The binder, an antibody Fv, covers a mostly helical surface of the late competence development protein ComFB from Clostridium, where exposed hydrophobic side chains lie among polar and charged ones. All structures and outcomes here are computed, and none has been checked by experiment.

Target sequence: MYNVINYMEIWVNEYMDVLLERSGGCKCDNCKRDIFTLSLNNLKPCYVATPIGNIMARLESTKQQFETDIIVEITKAINKINSNPNH

Starting design: VH: QVQLVQSGAEVKKPGASVKVSCKASGYTFTHYAINWVRQATGQGLEWMGWINPFTERTGYAQKFQGRVTMTRNTSISTAYMELSSLRSEDTAVYYCARPVAPSLIFQLAYWGQGTTVTVSS VL: QSVLTQPPSVSAAPGQKVTISCSGSSSNIGSNPVSWYQQLPGTAPKLLIYDNNKRPSGIPDRFSGSKSGTSATLGITGLQTGDEADYYCGTWDDSDDDSLVFGGGTKLTVL

A model of the two together, with the target as the first chain:
């Protein structure tokens, strides 16, 4: 099986920590999982097979290009999950 | 140096549409959202929405949902805001603005010079 | 009407200090970073403070920002006549309609 990484998962996880801290919302594992899942289901995946050299530089540019969408979807997900937590 | 240069003033009749352009330079256009903010004479700032120039995703303020369309042309680094069914209350200066950083998408550091739109009978 | 409440005006003499308040709620200032804008007459807004308390390059340190709970404050020391302007706070509102919200603005008079 080939090494294929969905970088959208990595970026969502990275931004989610920052945005949850700012919002003061629930940080339990169940809420984090629900926020992560809801955010990913509203974003396009970004699959990368081998993250080397100039591919990594292009990934940083691509991360910036999706950043607004990522932040908006996480923010919406935090609001929705905090209103109806599954715990 | 980051620069946002907007199209010139417009005079419109009620019921018409207006399309304002915002040409960006000095940065990678697809890395930052473009926000649109308007200001009626002697009034405060009113956010209209944003567009991600790379994905074309938009988010509109509820007040403008159904009347506003935000688009872009990446080959010329230009964003557009079109407002339809104009009323006299739409008379304002319209600004495009870019965030200070990609991760601070609503902290608006760079503003266009503004485009005056006058709606009169 | 503004989701964020600011005093409509403040005034102070040159060299003095002034503060401008911005009151919001848990869905906006309480959860999101605050920015402050200066608007000189006839010009576009200028970012003075972002991320609650950070200054962009070129903004002197006599401008400061802070946030506590659901309120934010812009501080200006060493007032100059060139500071006479309208000042706006802004932040994202996490309510069901998700929007960028601004305060109603504060006119600063220096005299």
């Amino acid at each position: 099986m080939y090494n294929v990484i969905n970088y959208m998962e990595i970026w969502v996880n990275e931004y989610m920590d920052v945005l949850l801290e700012r919002s003061g919302g629930c940080k339990c594992d169940n809420c984090k999982r629900d926020i992560f899942t809801l955010s990913l289901n509203n974003l396009k995946p970004c699959y990368v097979a081998t993250p080397i050299g100039n591919i990594m530089a292009r990934l940083e540019s691509t991360k910036q290009q999706f950043e607004t969408d990522i932040i908006v979807e996480i923010t919406k997900a935090i609001n929705k999950i905090n209103s109806n937590p599954n715990h | 140096q980051v620069q946002l240069v907007q199209s010139g003033a417009e005079v419109k009749k009620p019921g018409a549409s207006v399309k304002v352009s915002c040409k960006a330079s000095g940065y990678t256009f697809t890395h930052y959202a473009i926000n649109w903010v308007r200001q009626a004479t002697g009034q405060g700032l009113e956010w209209m929405g944003w567009i991600n120039p790379f994905t074309e995703r938009t988010g509109y303020a509820q007040k403008f949902q159904g009347r506003v369309t935000m688009t872009r042309n990446t080959s010329i680094s230009t964003a557009y805001m079109e407002l339809s069914s104009l009323r006299s209350e739409d008379t304002a200066v319209y600004y495009c603005a870019r965030p200070v950083a990609p991760s601070l998408i609503f902290q608006l550091a760079y503003w266009g010079q503004g485009t005056t739109v006058t709606v009169s009978s | 009407q503004s989701v964020l409440t600011q005093p409509p005006s403040v005034s102070a003499a040159p060299g003095q200090k002034v503060t401008i308040s911005c009151s919001g709620s848990s869905s906006n200032i309480g959860s999101n970073p605050v920015s402050w804008y200066q608007q000189l007459p006839g010009t576009a807004p200028k970012l003075l403070i972002y991320d609650n308390n950070k200054r962009p390059s070129g903004i002197p340190d006599r401008f400061s920002g802070s946030k506590s709970g659901t309120s934010a404050t812009l501080g200006i020391t060493g007032l100059q006549t060139g500071d006479e302007a309208d000042y706006y706070c802004g932040t994202w509102d996490d309510s069901d309609d998700d929007s960028l919200v601004f305060g109603g603005g504060t006119k600063l008079t220096v005299l």

Residues are numbered sequentially along each chain. At the start, the heavy-chain loops cover the target helix from Ser61 to Glu73, while the light-chain loops reach target Arg22, Ser23 and Asn79. This design is the first running best, and only mutants that rank better are carried forward.

## Mutant 1

Light-chain Asp98Leu ranks better and becomes the running best. The CDR-L3 aspartate only grazes target Lys76, whereas leucine rests against Val72 and Thr75. Covering this largely nonpolar patch probably outweighs the loss of hydrogen bonds to target Glu67 and Ser23 elsewhere.

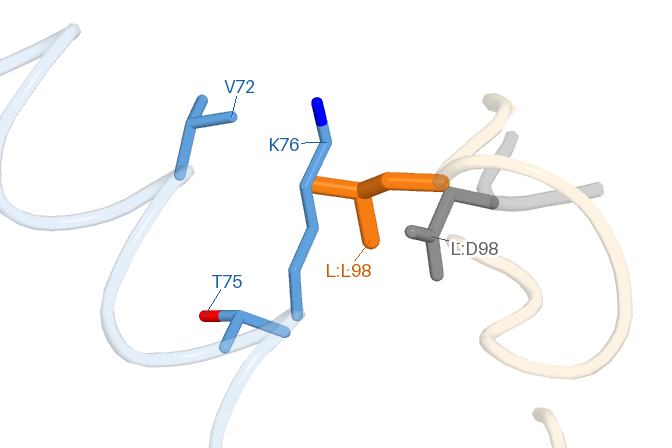
Light-chain Asp98Leu, with the old side chain gray, the new one orange, and target Val72, Thr75 and Lys76 blue. Here and below, any dashes link polar atoms that lie close in one sampled model; the text follows the consensus of the predictions, so the two can differ.

## Mutant 2

Heavy-chain Thr55Tyr + Ser103Leu + Ile105Ala is a large predicted loss, with no reliable binding position. In the running best, Thr55 in CDR-H2 hydrogen-bonds to target Asp69, and the CDR-H3 residues cover Glu67, Thr68 and Ile71. Added bulk or lost isoleucine packing could be responsible.

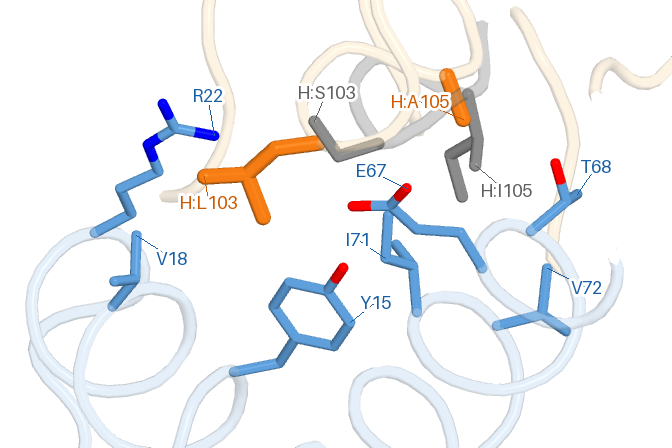
Heavy-chain Ser103Leu + Ile105Ala with target Arg22, Glu67, Thr68 and Ile71.

## Mutant 3

Heavy-chain Asn52Tyr ranks far worse. The CDR-H2 asparagine hydrogen-bonds to target Asp69 and the Gln65 backbone. With tyrosine, the antibody docks differently and this residue meets target Ile10 and Asn13, suggesting that the ring does not fit the original site.

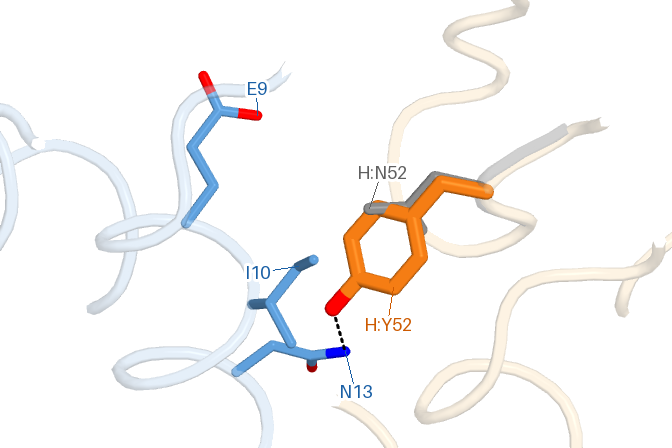
Heavy-chain Asn52Tyr with target Glu9, Ile10 and Asn13, the old binder overlaid on the new pose.

## Mutant 4

Heavy-chain His31Asn + Leu104Met + light-chain Gly30Gln leaves the ranking about level. His31 in CDR-H1 hydrogen-bonds to target Ser61 and Gln64; asparagine bonds to Gln64 and Gln65, apparently a fair exchange. Heavy-chain position 104 still lacks a steady contact, and light-chain Gln30 only brushes target Arg22.

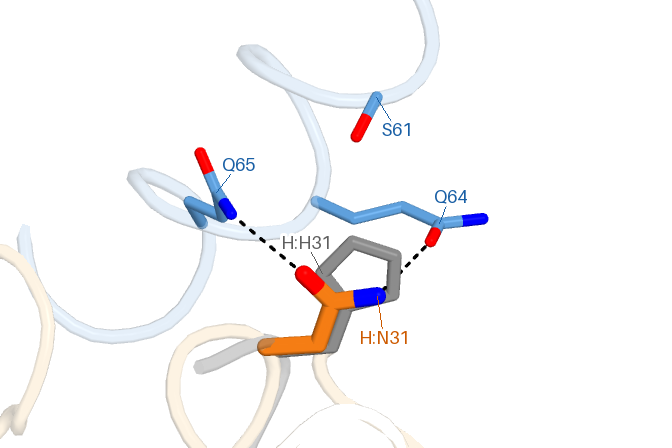
Heavy-chain His31Asn with target Ser61, Gln64 and Gln65.

## Mutant 5

Heavy-chain His31Ser + Phe54Asn + light-chain Val34Leu is far less likely to bind, by the model. Serine loses the histidine's hydrogen bonds, and asparagine in CDR-H2 keeps contact with target Gln65 but not Phe66. Either loss may matter, as may an indirect effect of light-chain Leu34, which makes no steady contact.

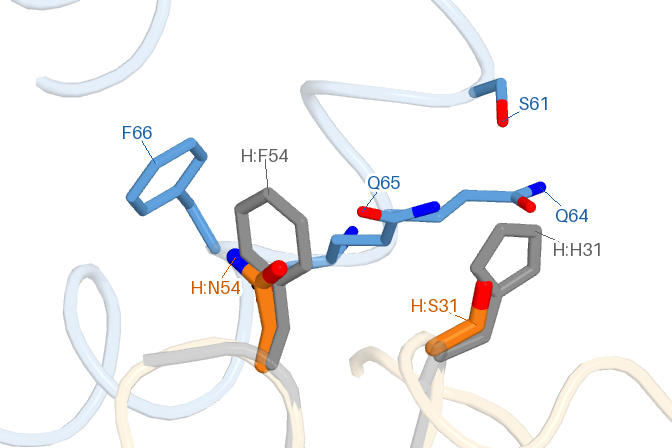
Heavy-chain His31Ser + Phe54Asn with target Ser61, Gln64, Gln65 and Phe66.

## Mutant 6

Heavy-chain Phe54Tyr + light-chain Asp93Glu + Ser95Gly is a predicted gain, and all three mutations enter the running best. Tyrosine preserves the ring's packing against target Gln65 and Phe66, while the CDR-L3 residues have little or no target contact before or after. Elsewhere, contacts are both gained and lost, leaving the improvement unexplained.

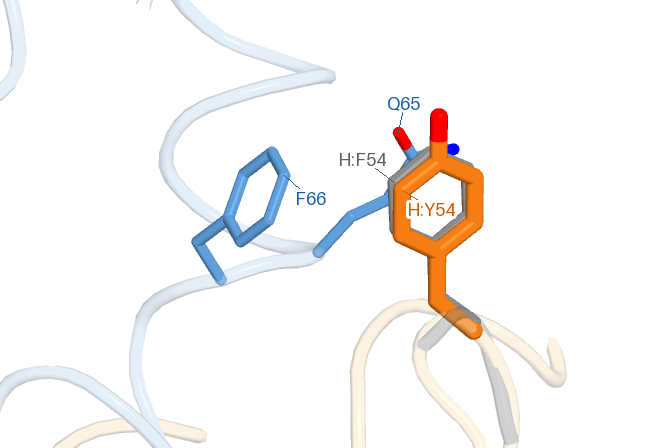
Heavy-chain Phe54Tyr with target Gln65 and Phe66.

## Mutant 7

Light-chain Asn28Lys + Asn52Ser + Asp94Val is predicted to be harmless but brings no gain. The first two positions make no consistent target contact, and valine in CDR-L3 lies against target Asn79 as aspartate does.

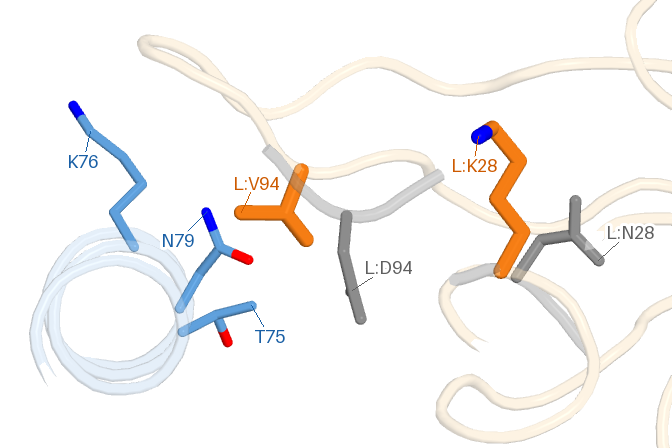
Light-chain Asp94Val + Asn28Lys with target Thr75, Lys76 and Asn79.

## Mutant 8

Heavy-chain Asn52Pro + Tyr54Ile + light-chain Ser31Thr ranks far worse and cannot be placed with confidence. Proline cannot reproduce the asparagine's hydrogen bonds to target Gln65 and Asp69, and isoleucine removes the ring beside Phe66. These seem likelier causes than the peripheral light-chain change.

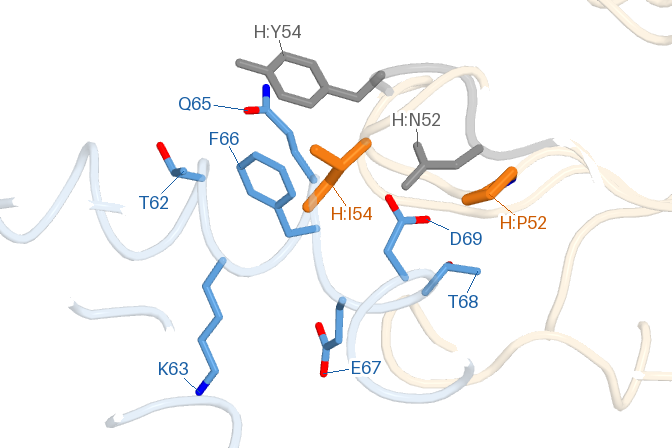
Heavy-chain Asn52Pro + Tyr54Ile overlaid on the earlier pose, with target Gln65, Phe66 and Asp69.

## Mutant 9

Heavy-chain Tyr54Leu + Arg57Asn + light-chain Leu98Val is predicted to be very harmful, and no dependable complex emerges. Asparagine cannot keep the CDR-H2 arginine's salt bridges to target Asp69 and Glu73. The other mutations shrink side chains that cover target Phe66 and Val72, so the damage may be shared.

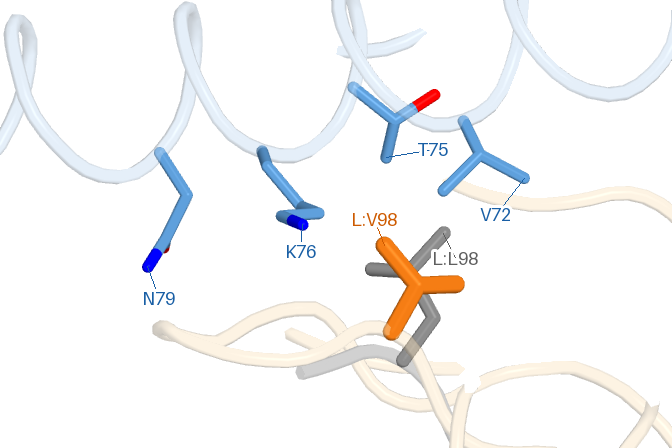
Light-chain Leu98Val with target Val72, Thr75, Lys76 and Asn79.

## Mutant 10

Heavy-chain Trp50Tyr + light-chain Asp94Asn + Gly95Phe ranks about the same. Tyrosine in CDR-H2 covers target Thr68 and Val72 as tryptophan does, so a smaller ring appears sufficient. The light-chain positions keep their contacts with target Asn79, still marginal for position 95.

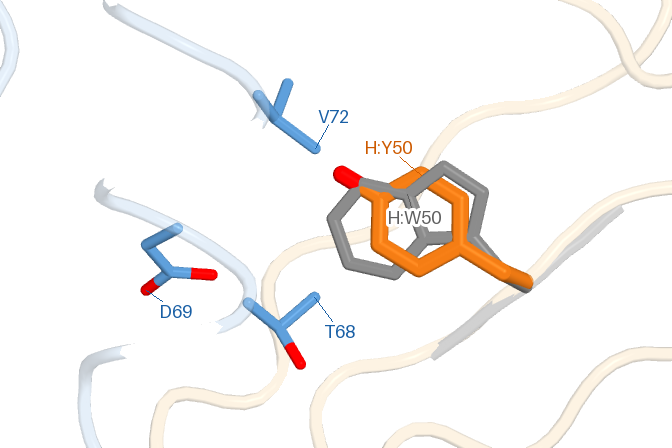
Heavy-chain Trp50Tyr with target Thr68, Asp69 and Val72.

## Mutant 11

Heavy-chain Tyr54Asn + light-chain Asp96Tyr + Leu98Glu brings a large predicted loss, and its placement is uncertain. Plausible causes are the missing ring beside target Phe66 and a charge where leucine covers Val72. The replaced aspartate only skims target Lys76.

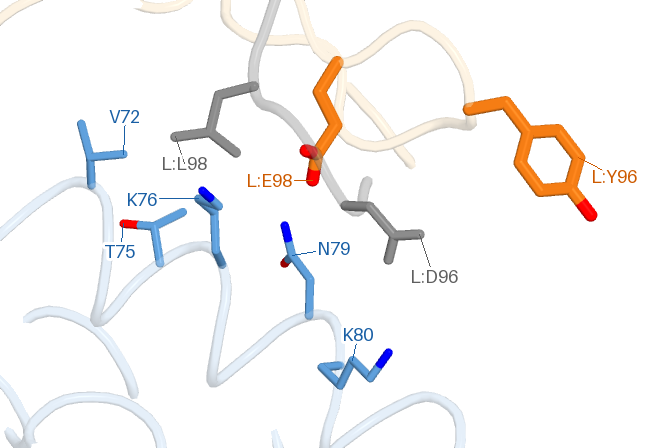
Light-chain Asp96Tyr + Leu98Glu overlaid on the earlier pose, with target Val72, Thr75 and Lys76.

## Mutant 12

Heavy-chain His31Leu + light-chain Ser31Tyr + Asp94Thr ranks far worse. Leucine still touches target Gln64 and Gln65 but gives up the hydrogen bonds to Ser61 and Gln64, which may explain the drop. The light-chain mutations could also contribute, although tyrosine only grazes target Ser23 and Asn82, and threonine stays against Asn79.

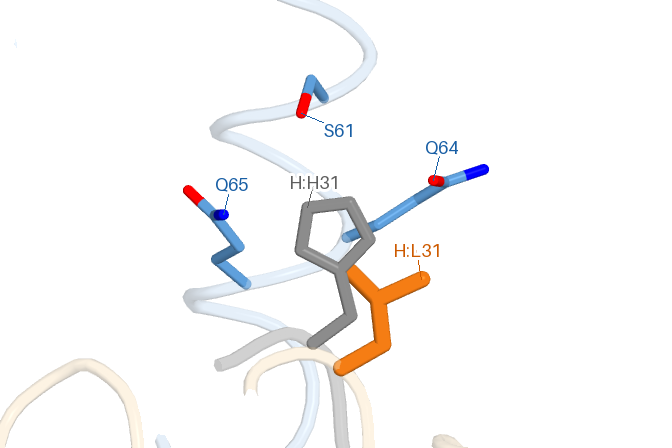
Heavy-chain His31Leu with target Ser61, Gln64 and Gln65.

## Mutant 13

Light-chain Asp94Val alone is predicted to be neutral. Valine keeps the contact with target Asn79 and adds Thr75, while light-chain Leu98 loses its packing against Lys76. A negative charge at position 94 appears unnecessary.

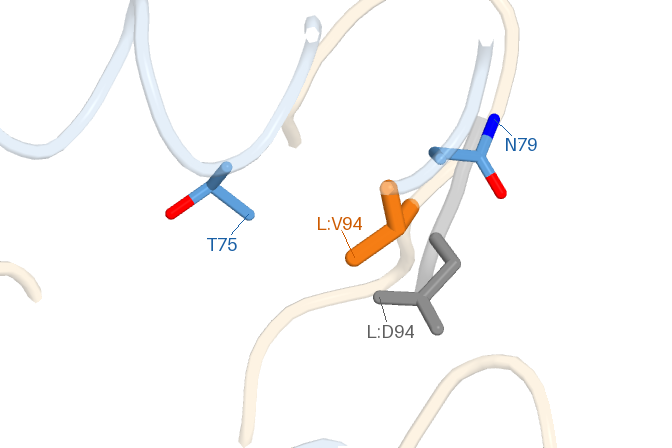
Light-chain Asp94Val with target Thr75 and Asn79.

## Mutant 14

Heavy-chain His31Gln + Tyr54Leu + Ser103Met is much less likely to bind, by the model. With no trustworthy pose, the cause is unclear. The ring against target Phe66 is again removed, and methionine may crowd the space serine occupies beside Glu67 and Ile71.

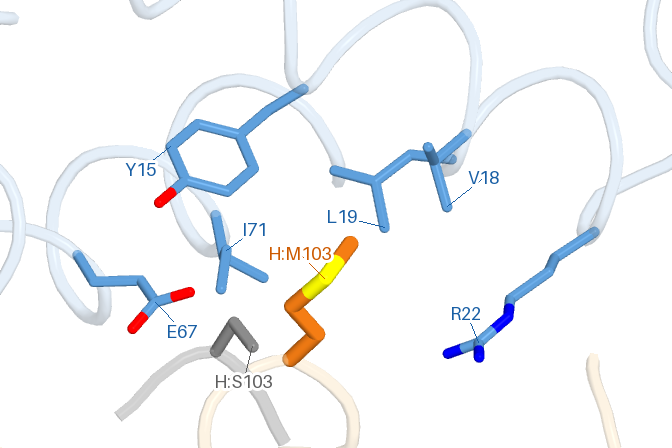
Heavy-chain Ser103Met with target Tyr15, Arg22, Glu67 and Ile71.

## Mutant 15

Heavy-chain Asn52Arg + Pro102Ile + Ser103Ala ranks better and becomes the running best. Arginine trades the asparagine's hydrogen bonds for a salt bridge to target Asp69 and lies along Thr68. In CDR-H3, isoleucine keeps the contact with target Glu67, adds Gln64, and hydrogen-bonds through its backbone to Thr68. Alanine only brushes Glu67 and Ile71, and heavy-chain His31 loses its hydrogen bond to Gln64. The charge pairing and new packing probably outweigh such losses, though no single mutation can be credited.

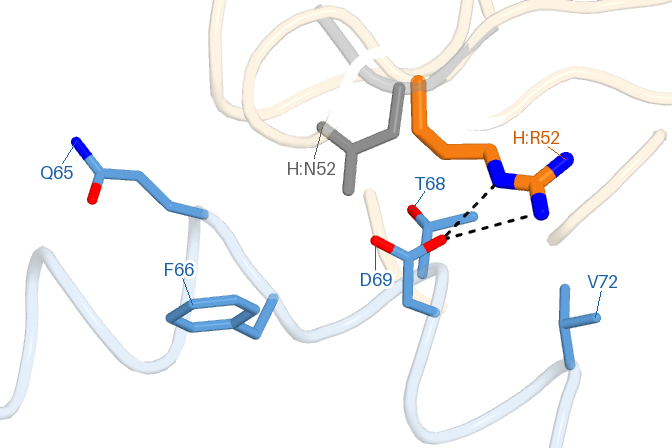
Heavy-chain Asn52Arg with target Gln65, Thr68 and Asp69.

## Mutant 16

Heavy-chain Arg52Tyr + Thr55Tyr + Ala103Ile is predicted to be very harmful, with no convincing docked arrangement. The tyrosines replace residues that hold target Asp69 by a salt bridge and a hydrogen bond. All three mutations may also crowd the helix.

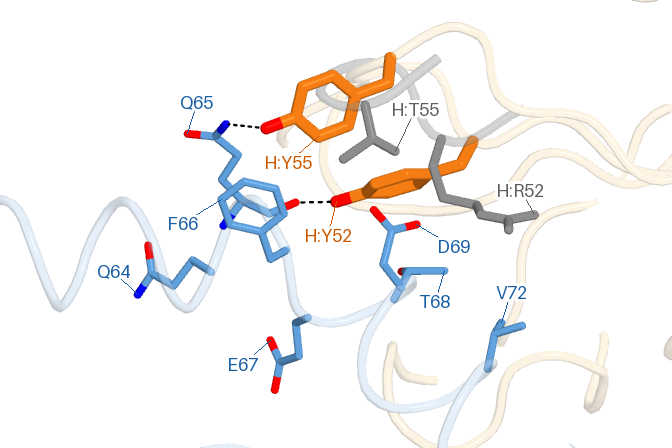
Heavy-chain Arg52Tyr + Thr55Tyr with target Phe66, Thr68 and Asp69.

## Mutant 17

Heavy-chain Ala33Arg ranks far worse, and the antibody is no longer placed reliably. The CDR-H1 alanine sits in faint contact with target Thr68, where there is probably too little room for a long, charged side chain.

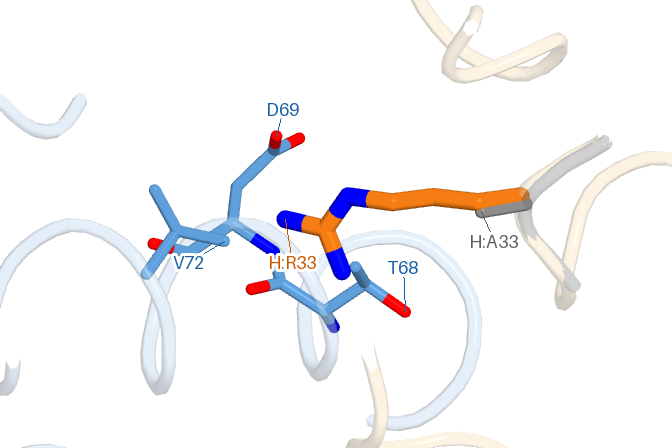
Heavy-chain Ala33Arg overlaid on the earlier pose, with target Thr68, Asp69 and Val72.

## Mutant 18

Heavy-chain Arg52Tyr + Thr55Glu + light-chain Asp96Tyr gives a large predicted loss and no well-defined complex. The arginine paired with target Asp69 is gone, and glutamate likely repels that same acid. The effect of replacing light-chain Asp96, at the fringe near target Lys76, cannot be separated.

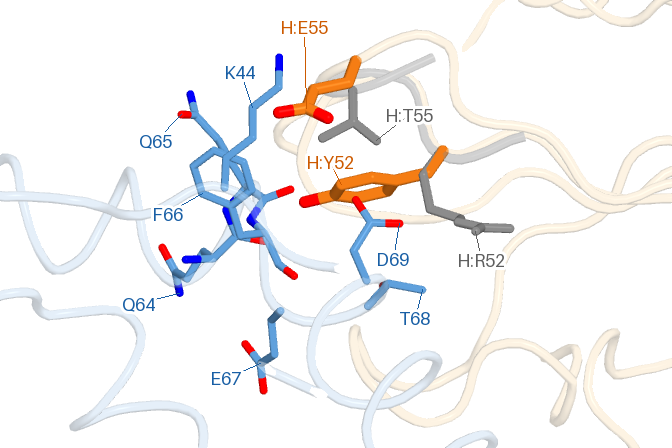
Heavy-chain Arg52Tyr + Thr55Glu overlaid on the earlier pose, with target Lys44, Phe66 and Asp69.

## What the predictions favor

Mutant 15 is the overall best, ranking far better than the start with a confidently predicted interface. It carries heavy-chain Asn52Arg + Phe54Tyr + Pro102Ile + Ser103Ala and light-chain Asp93Glu + Ser95Gly + Asp98Leu.

Final design: VH: QVQLVQSGAEVKKPGASVKVSCKASGYTFTHYAINWVRQATGQGLEWMGWIRPYTERTGYAQKFQGRVTMTRNTSISTAYMELSSLRSEDTAVYYCARPVAIALIFQLAYWGQGTTVTVSS VL: QSVLTQPPSVSAAPGQKVTISCSGSSSNIGSNPVSWYQQLPGTAPKLLIYDNNKRPSGIPDRFSGSKSGTSATLGITGLQTGDEADYYCGTWEDGDDLSLVFGGGTKLTVL

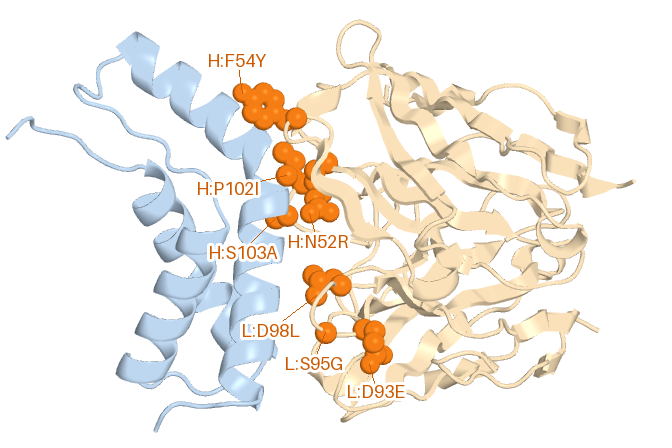
The final complex, with the target pale blue, the binder pale orange and side chains that differ from the start as orange spheres.

The predictions favor a binder that follows the chemistry along the target helix. Acidic Asp69 and Glu73 suit positive charges and hydrogen-bond donors, supplied by heavy-chain Arg52, Thr55 and Arg57. Target Gln65 and Phe66 appear to prefer an aromatic ring at heavy-chain 54: every mutant lacking one ranks far worse, although each carries other mutations too. Near target Gln64, histidine or asparagine serves at heavy-chain 31.

Nonpolar cover is favored from target Glu67 to Thr75, through an aromatic residue at heavy-chain 50, isoleucines at heavy-chain 102 and 105, and leucine at light-chain 98, the only gain traced to a single mutation. Light-chain 94 tolerates aspartate, asparagine or valine.

The predictions argue against tyrosine at heavy-chain 52 and arginine at heavy-chain 33. More tentatively, they disfavor bulky residues at heavy-chain 55 and 103, and acidic ones at heavy-chain 55 and light-chain 98.